# Nanobody design against an actinomycete antibiotic biosynthesis monooxygenase

Target, antibiotic biosynthesis monooxygenase from Actinomycetes: MISRVVVTYSIRPETRDEHVRLIEGVFAQLDAEAPSTVDYQVLCRDDGVSFVHVSSHETEDGSNPIPQLAAFQEFQRDIASRLTGPPQSSAATLVAEYLGRG

Starting nanobody, numbered sequentially along the chain: QVQLVETGGGLVQAGGSLRLSCAASGNTLSFAMMGWYRQAPGKQRELVAAITIGGITNYADSVQGRFTISRDNAKNAVYLQMNSLTPEDTAVYFCNAWGLKNPNDFFGTDYWGQGTQVTVSS

Predicted structure:
Amino acid sequence: MISRVVVTYSIRPETRDEHVRLIEGVFAQLDAEAPSTVDYQVLCRDDGVSFVHVSSHETEDGSNPIPQLAAFQEFQRDIASRLTGPPQSSAATLVAEYLGRG
Amino acid sequence: QVQLVETGGGLVQAGGSLRLSCAASGNTLSFAMMGWYRQAPGKQRELVAAITIGGITNYADSVQGRFTISRDNAKNAVYLQMNSLTPEDTAVYFCNAWGLKNPNDFFGTDYWGQGTQVTVSS
């Protein structure tokens, strides 16, 4: 069973470069290890500070493997100091999908 | 079974003050971030103020200088002192909390209270 989570939040503008760099580190680790159990996107809205994380995972016990990544632990270590307010997190269900690039 | 319970709402005349309180029950751990949102009829819910476990605060522009957020980490409680209230502050105020003390909880559920009504009369 595939579990999906959407997380939304905003950051203090002066922390944007650090925040993005930490996210890029997570994706560099994902690219190197190439797990087949995870799909993950991070979007920043046009205001430059509002972020949306969309993730999915499929593991035997339903646990999310993304927080186990060393780079993700670096990303979240001081995240509260970058946030303007509490993130909003919710489970999600895939209603429809169209992948036109292949 | 974490529950957030807001108190301190009510009716107040313009220029007056109220103090909102929100306490977590069923949980002995401290949240990484707590805050207050508000929603007026017909409007989107908006952030009012937030505070980290380390005491770093953030305020919406519309309340800067009039509202003060504080927290008591030992009680898992957050407070909002609201001064110089105007009718535009009328809304339901919601307590929100995120991230247990060790925030490997980025994908975890945030918590919301049921809301407390604040009404500011002219």

All structures and outcomes described here are computational predictions, and none was measured in the laboratory.

## 1. Ala32Leu and Asp105Glu

Ala32Leu in the binder's CDR1 and Asp105Glu in CDR3 were together predicted to boost binding, giving a new working design. Leu32, like alanine, only grazed target Ala80. Asp105 had brushed target Gln76, whereas Glu105 hydrogen-bonded to it through its backbone, and binder Asn104 gained a hydrogen bond to target Gln73. Binder Phe106 and Phe107 also roughly traded target partners, suggesting a repositioned loop, although neither mutation could be credited alone.

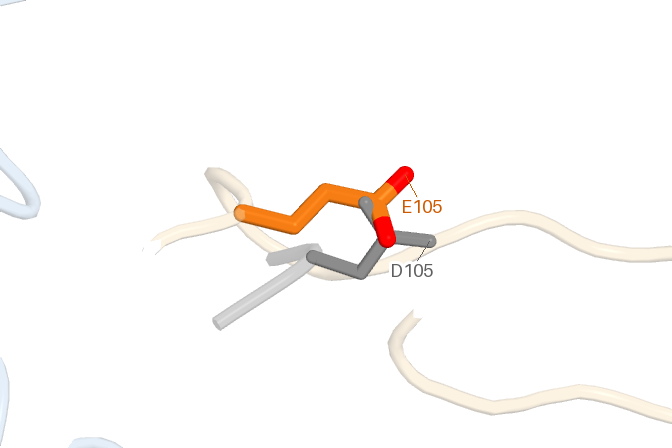
Asp105Glu is shown with the old side chain in gray and the new in orange; target residues, blue in these close-ups, are too distant to appear. Each close-up shows one of several predicted models, with close polar atoms joined by dashes; the text goes by what most predictions agree on, which may be fewer bonds.

## 2. Ile56Val and Asn58Phe

With Ile56Val and Asn58Phe in CDR2, the design underperformed in silico and was dropped. Ile56 had rested against target Ser81, but the shorter valine only skimmed target Arg12. Phe58 lay against target Thr84, as asparagine had. Either the shortened side chain or an aromatic ring beside polar threonine may have been responsible.

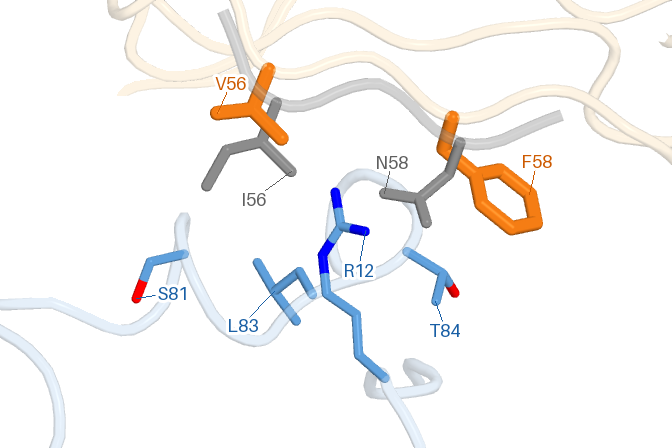
Ile56Val and Asn58Phe are shown with target Arg12, Ser81, Leu83 and Thr84.

## 3. Thr52Val and Phe106Leu

Thr52Val in CDR2, combined with Phe106Leu in CDR3, was predicted to diminish binding sharply and was discarded. Position 52 stayed against target Ala80. Phe106 had occupied a largely hydrophobic pocket of target Val5, Val7, Tyr40, Ile66, Pro67 and Phe72; leucine no longer reached the valines or proline, suggesting an underfilled pocket. New backbone hydrogen bonds to target Gln68 and Gln76 came at the expense of the bonds from binder Asn104 and Glu105.

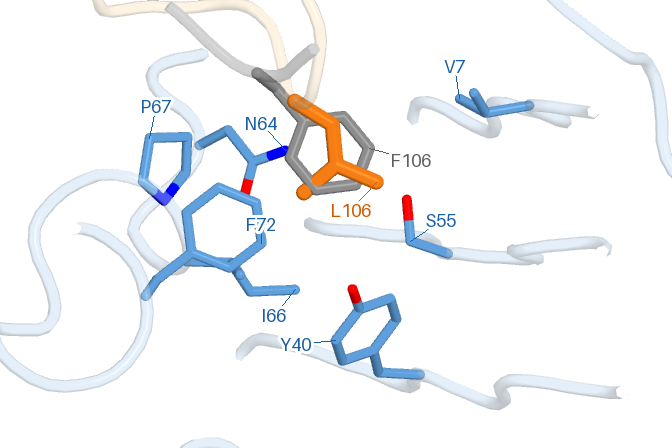
Phe106Leu is shown with target residues including Val7, Tyr40, Ile66 and Phe72.

## 4. Glu105Arg and Phe106Val

The CDR3 mutations Glu105Arg and Phe106Val gave what was expected to be a much weaker binder, which was rejected. Arg105 reversed the charge, lost the backbone bond to target Gln76 and merely brushed target Pro67 and Ser89. Of the pocket residues, the small Val106 retained only Pro67 and Phe72. Binder Asn104 also left target Gln68 and Gln73, consistent with a disturbance across the loop.

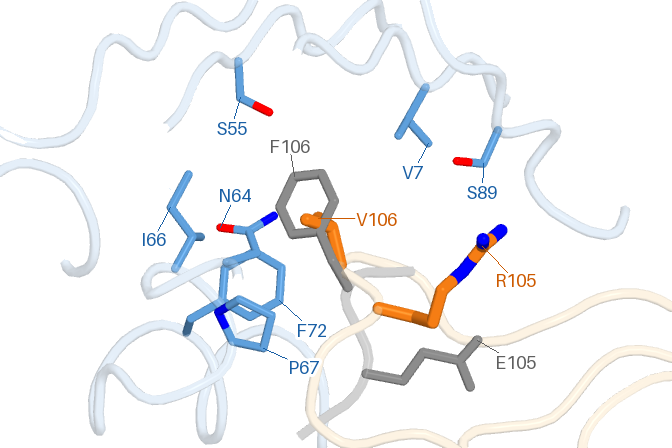
Glu105Arg and Phe106Val are shown with target residues including Pro67, Phe72 and Ser89.

## 5. Gly108Phe

Gly108Phe in CDR3 underperformed badly in silico and was not kept. Glycine had lightly touched target Ser89, and the ring added only a glancing contact with target Gln76. Meanwhile, binder Asn104 lost target Gln68 and Gln73, and binder Phe107 lost target Tyr9. Glycine's small size or backbone freedom probably helped its neighbors sit properly.

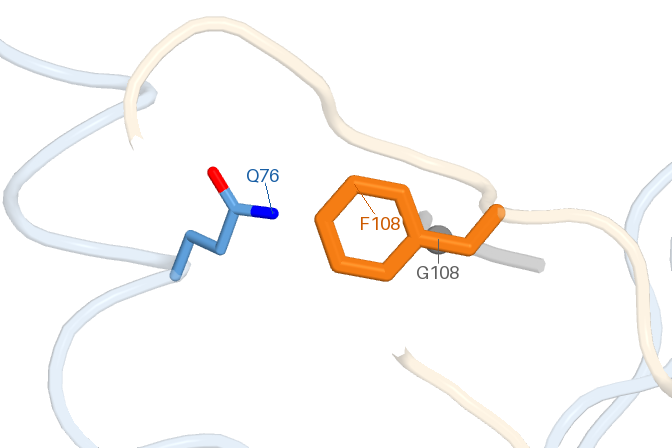
Gly108Phe is shown with target Gln76.

## 6. Asn104His and Phe106Leu

A large drop in binding was predicted for Asn104His with Phe106Leu, both in CDR3, so the working design stood. Histidine lay against target Ser63, giving up asparagine's contact with target Gln68 and hydrogen bond to Gln73. Leu106 kept only Ile66 and Phe72 in the target pocket, and its backbone bonded to target Gln76 in place of binder Glu105 and Phe107. Poorer pocket filling and lost polar pairing could both have contributed.

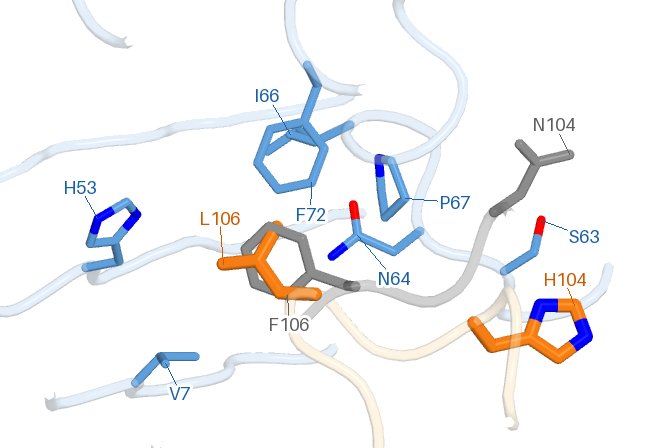
Asn104His and Phe106Leu are shown with target residues including Ser63, Ile66 and Phe72.

## 7. Thr57Ile and Phe107Tyr

The design carrying Thr57Ile in CDR2 and Phe107Tyr in CDR3 was expected to be a far weaker binder and was set aside. Position 57 lost a faint contact with target Arg12. Phe107 had nestled among target Val7, Tyr9, His53, Phe72, Phe75, Ile79 and Pro87. Tyrosine hydrogen-bonded to target Tyr40 and His53 but lost Tyr9, Ile79, Pro87 and the backbone bond to Gln76. Accommodating the hydroxyl may have displaced the ring and loop, since binder Asn104 and Glu105 also lost their bonds.

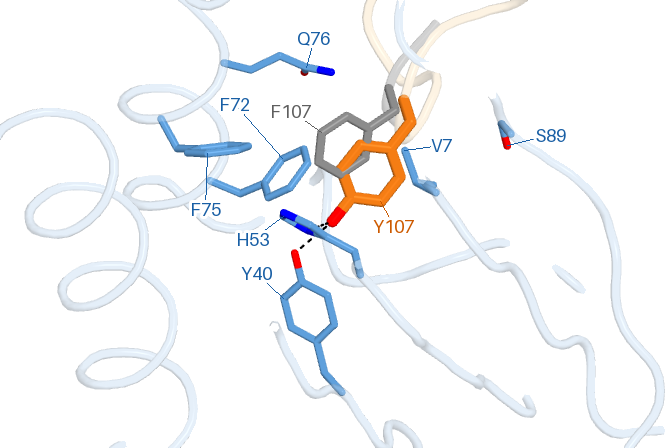
Phe107Tyr is shown with target residues including Tyr40, His53, Phe72 and Phe75.

## 8. Lys101Arg

Lys101Arg in CDR3 outperformed the working design in silico and replaced it. The mutation preserved the positive charge, and neither side chain made lasting contact with the target, so the contacts did not explain the gain.

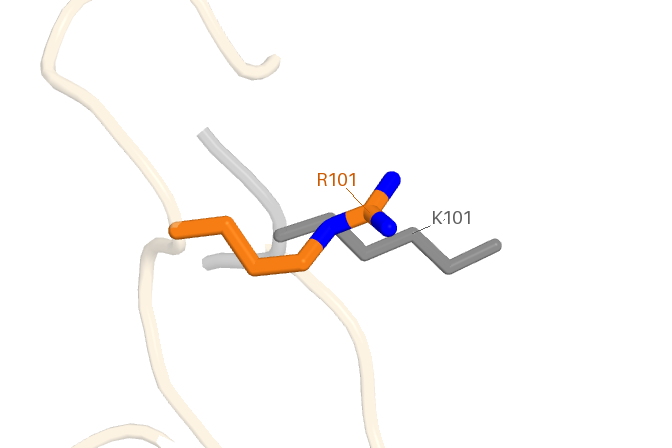
Lys101Arg is shown, with no target residue near enough to draw.

## 9. Trp98Leu and Phe106Ile

Together, Trp98Leu and Phe106Ile in CDR3 were predicted to diminish binding severely and were abandoned. Trp98 had covered target Leu83, Pro86 and Pro87, while Phe106 had met target Val5, Ile66, Pro67 and Phe72. The mutant could not be placed reliably on the target, leaving its contacts unknown. Replacing both broad rings with smaller branched chains plausibly removed too much hydrophobic surface.

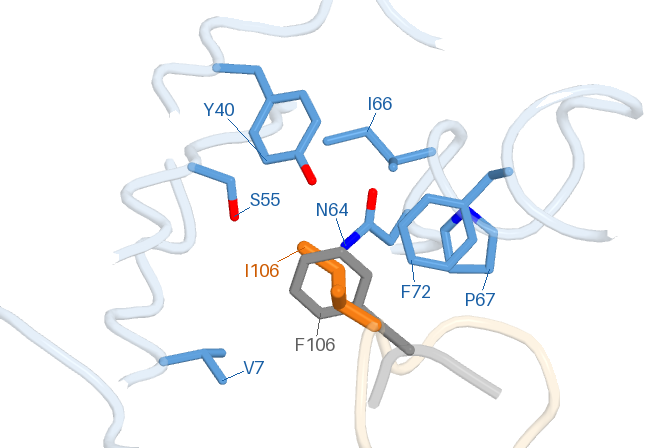
Phe106Ile is shown with target residues including Val7, Ile66, Pro67 and Phe72.

## 10. Ile53Ser, Phe106Tyr and Asp110Thr

Ile53Ser in CDR2, with Phe106Tyr and Asp110Thr in CDR3, yielded what was expected to be a stronger binder, the next working design. Position 53 remained clear of the target, and Thr110 grazed target Pro87 where aspartate had lacked a steady partner. Tyr106 preserved phenylalanine's pocket contacts, added target Val7 and hydrogen-bonded to target Ser55. An aromatic ring with a satisfied hydroxyl was a plausible source of the gain, although this mutation was not isolated.

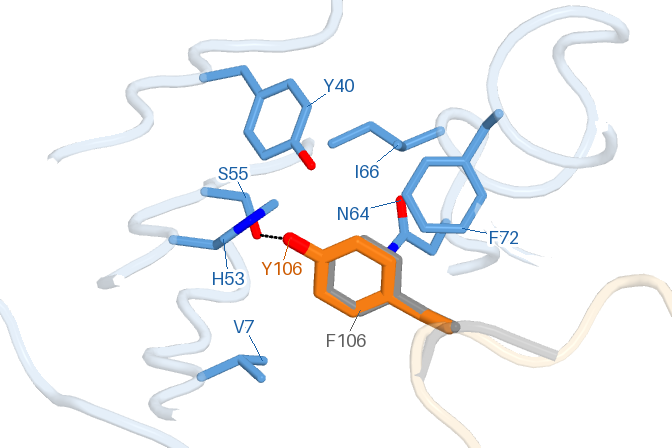
Phe106Tyr is shown with target residues including Val7, Ser55, Ile66 and Phe72.

## 11. Pro103Tyr and Glu105Leu

Pro103Tyr and Glu105Leu in CDR3 underperformed by a wide margin in silico and were not retained. Proline had skimmed target Pro67, Gln73 and Gln76; tyrosine skimmed Gln76 and Arg77. Leu105 kept the backbone bond to target Gln76, but binder Asn104 lost its bond to target Gln73. Removing proline's rigidity or glutamate's charge may have altered the loop.

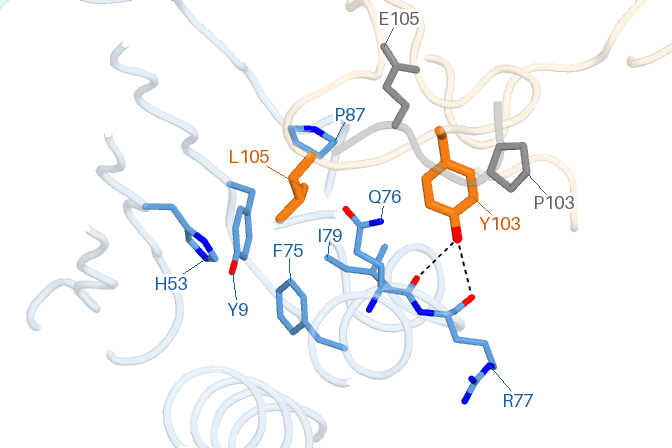
Pro103Tyr and Glu105Leu are shown, with the old binder overlaid on the new pose, beside target residues including Phe75, Gln76 and Arg77.

## 12. Leu100Ile

Predicted binding was essentially unchanged by Leu100Ile in CDR3, and leucine stayed. Both isomers rested against target Gln76, suggesting that this contact tolerated either branching pattern. Binder Ile56 lost contact with target Ser81 at no evident cost.

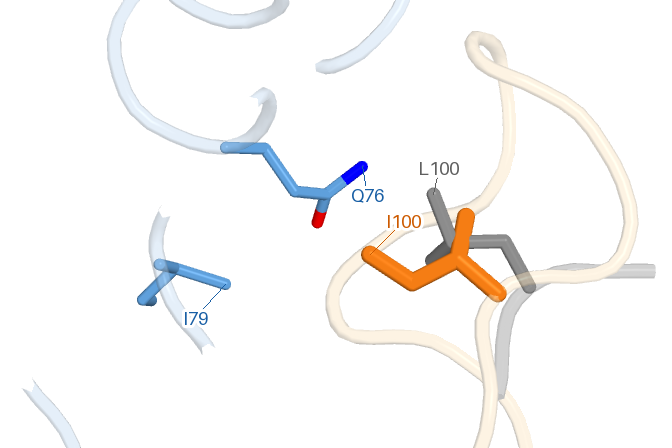
Leu100Ile is shown with target Gln76 and Ile79.

## 13. Glu105Thr

Glu105Thr in CDR3 was predicted to diminish binding and was dropped. The backbone bond to target Gln76 persisted, and binder Tyr106 even gained contact with target Tyr40. The contacts therefore left the loss unexplained, although glutamate's length and charge together may have suited the loop.

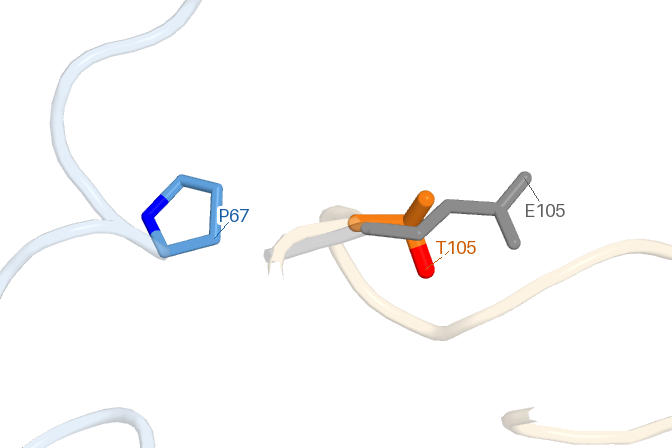
Glu105Thr is shown with target Pro67.

## 14. Ser30Thr

Ser30Thr in CDR1 performed on a par with the working design in silico and was not adopted. Neither residue engaged the target consistently, so the extra methyl group probably mattered little. Binder Tyr106 again picked up target Tyr40, without apparent benefit.

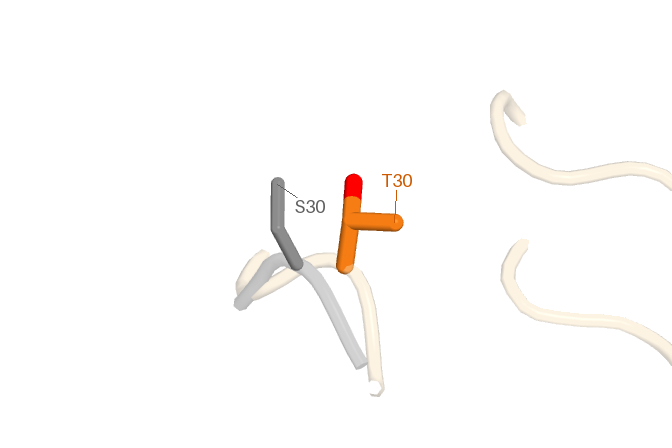
Ser30Thr is shown, with no target residue within drawing range.

## 15. Asn96Trp and Gly99Arg

Binding was predicted to be boosted by Asn96Trp and Gly99Arg in CDR3, and both entered the working design. Asparagine had scarcely reached target Pro86, whereas tryptophan lay against Gly85 and Pro86, a loop segment well suited chemically to a flat ring. Binder Met33 exchanged target Pro86 for Ala80. Arg99, like glycine, had no stable target contact, making tryptophan the likelier but unproven contributor.

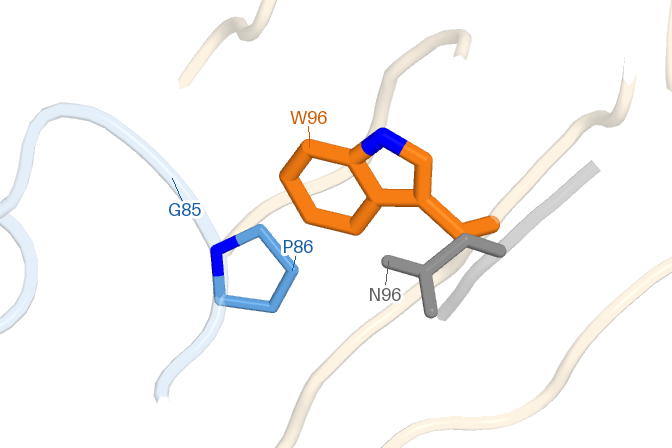
Asn96Trp is shown with target Gly85 and Pro86.

## 16. Ala50Asn, Asn104Thr and Gly108Ser

Ala50Asn in CDR2, with Asn104Thr and Gly108Ser in CDR3, produced what was expected to be a markedly weaker binder and was discarded. Asn50 turned alanine's light contact into a hydrogen bond to the target Thr84 backbone. However, Thr104 lost asparagine's bonds to target Gln68 and Gln73, and Ser108 lost glycine's faint contact with target Gln76. Bonds from binder Tyr37 to target Gln88 and binder Glu105 to target Gln76 also disappeared. These losses apparently outweighed the gain.

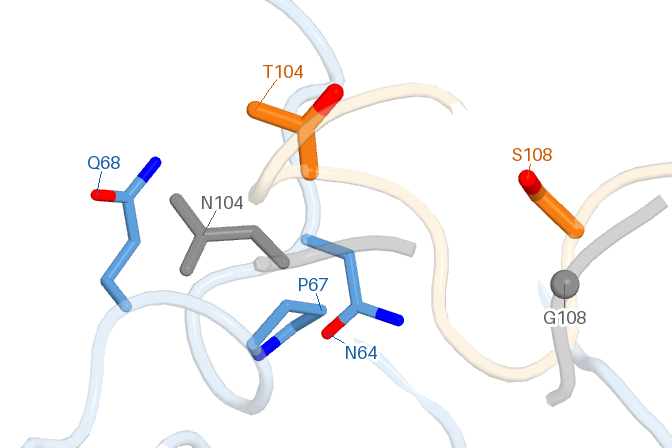
Asn104Thr and Gly108Ser are shown with target Asn64, Pro67 and Gln68, with the old binder overlaid on the new pose.

## 17. Trp96Asn and Asn102Ser

The CDR3 reversion Trp96Asn, paired with Asn102Ser, underperformed in silico, so the working design was kept. Asn96 only brushed target Pro86 and Gln88, giving up tryptophan's cover of Gly85 and Pro86, while position 102 had no steady partner either way. Binder Met33 and Trp98 gained contacts, but Asn104 lost its bond to target Gln68. Because Arg99 remained, this result supported a contribution from Trp96, although Asn102Ser could also have mattered.

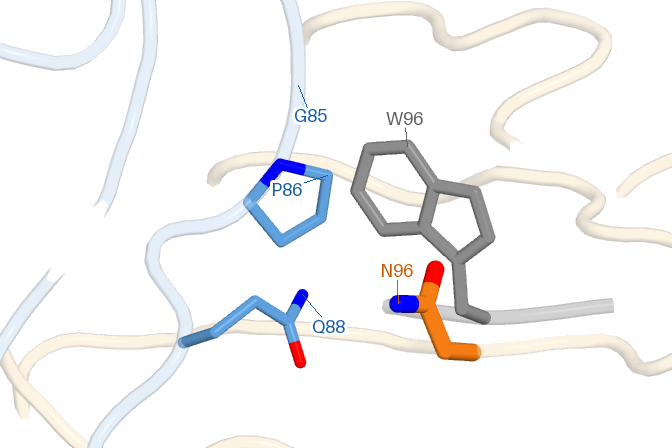
Trp96Asn is shown with target Gly85, Pro86 and Gln88.

## 18. Asn58Ser

Asn58Ser in CDR2 was predicted to leave binding about the same and was not carried forward. Serine reproduced asparagine's contact with target Thr84 and hydrogen bond to its backbone, suggesting that either small polar side chain sufficed.

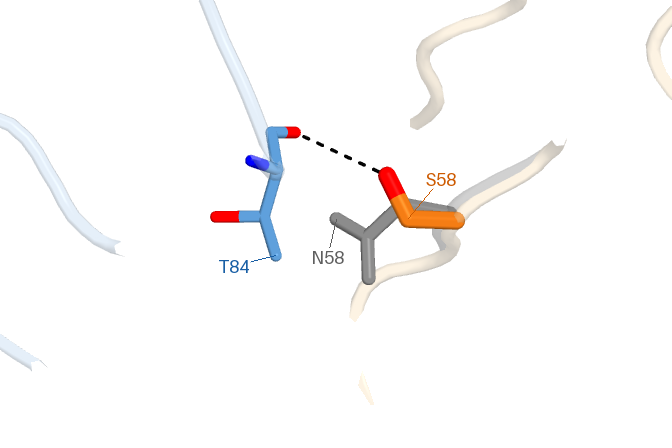
Asn58Ser is shown with target Thr84.

## 19. Ala50Ser and Gly108Leu

Ala50Ser in CDR2 and Gly108Leu in CDR3 were predicted to diminish binding greatly and were rejected. Both residues, previously only grazing the target, gained contacts: Ser50 bonded to the target Thr84 backbone, and Leu108 rested against target Pro87. Yet binder Tyr37, Asn104 and Glu105 lost interactions with target Gln88, Gln68 and Gln76, respectively. As with the other replacements of Gly108, an added side chain may have unsettled the loop, though position 50 could share responsibility.

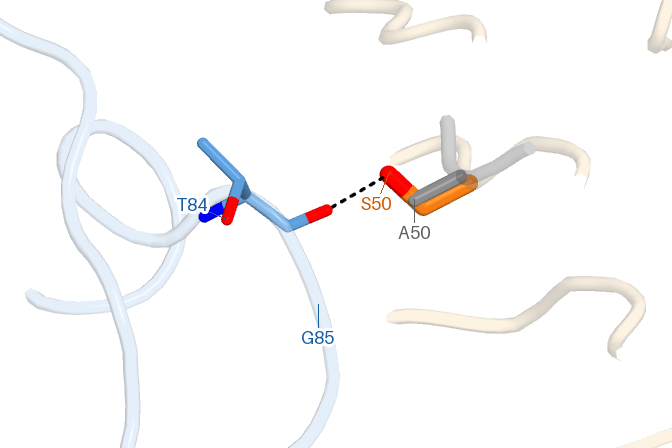
Ala50Ser is shown with target Thr84 and Gly85.

## Final design and target preferences

The best design was design 15, which carried Ala32Leu, Ile53Ser, Asn96Trp, Gly99Arg, Lys101Arg, Asp105Glu, Phe106Tyr and Asp110Thr. It far outperformed the starting nanobody in silico, and its interface was predicted with confidence.

Final sequence: QVQLVETGGGLVQAGGSLRLSCAASGNTLSFLMMGWYRQAPGKQRELVAAITSGGITNYADSVQGRFTISRDNAKNAVYLQMNSLTPEDTAVYFCWAWRLRNPNEYFGTTYWGQGTQVTVSS

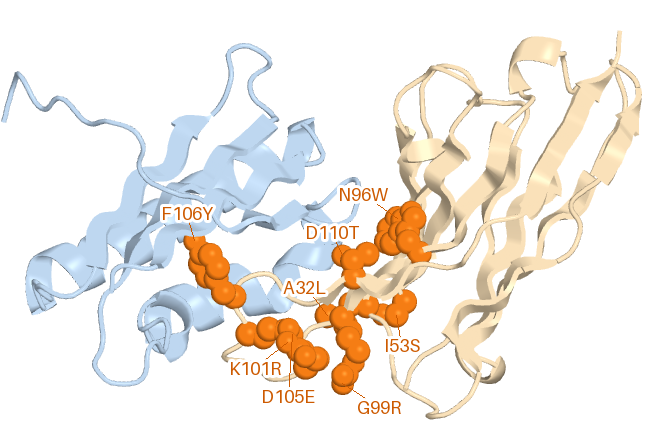
The final complex is shown with the target in pale blue, the binder in pale orange and side chains differing from the start as orange spheres.

The predictions favored adjacent CDR3 aromatics against the target's hydrophobic strand and helix residues: Tyr106, reaching target Ser55, and Phe107, beside target Phe75 and Ile79. Tryptophans at binder positions 96 and 98 covered target Gly85 to Pro87. Polar support came from binder Asn104 to target Gln68 and Gln73, the Glu105 and Phe107 backbones to target Gln76, and framework Tyr37 to target Gln88. Glutamate was preferred at binder position 105 and glycine at 108, while asparagine or serine suited 58, and leucine or isoleucine suited 100.

The predictions disfavored designs with aliphatic residues at 106, tyrosine at 107, replacements of Asn104 or any tested side chain at 108, although most of these were tried alongside other mutations. Overall, they favored filling the hydrophobic sites with aromatic rings and avoiding new contacts that came at the cost of the surrounding hydrogen bonds.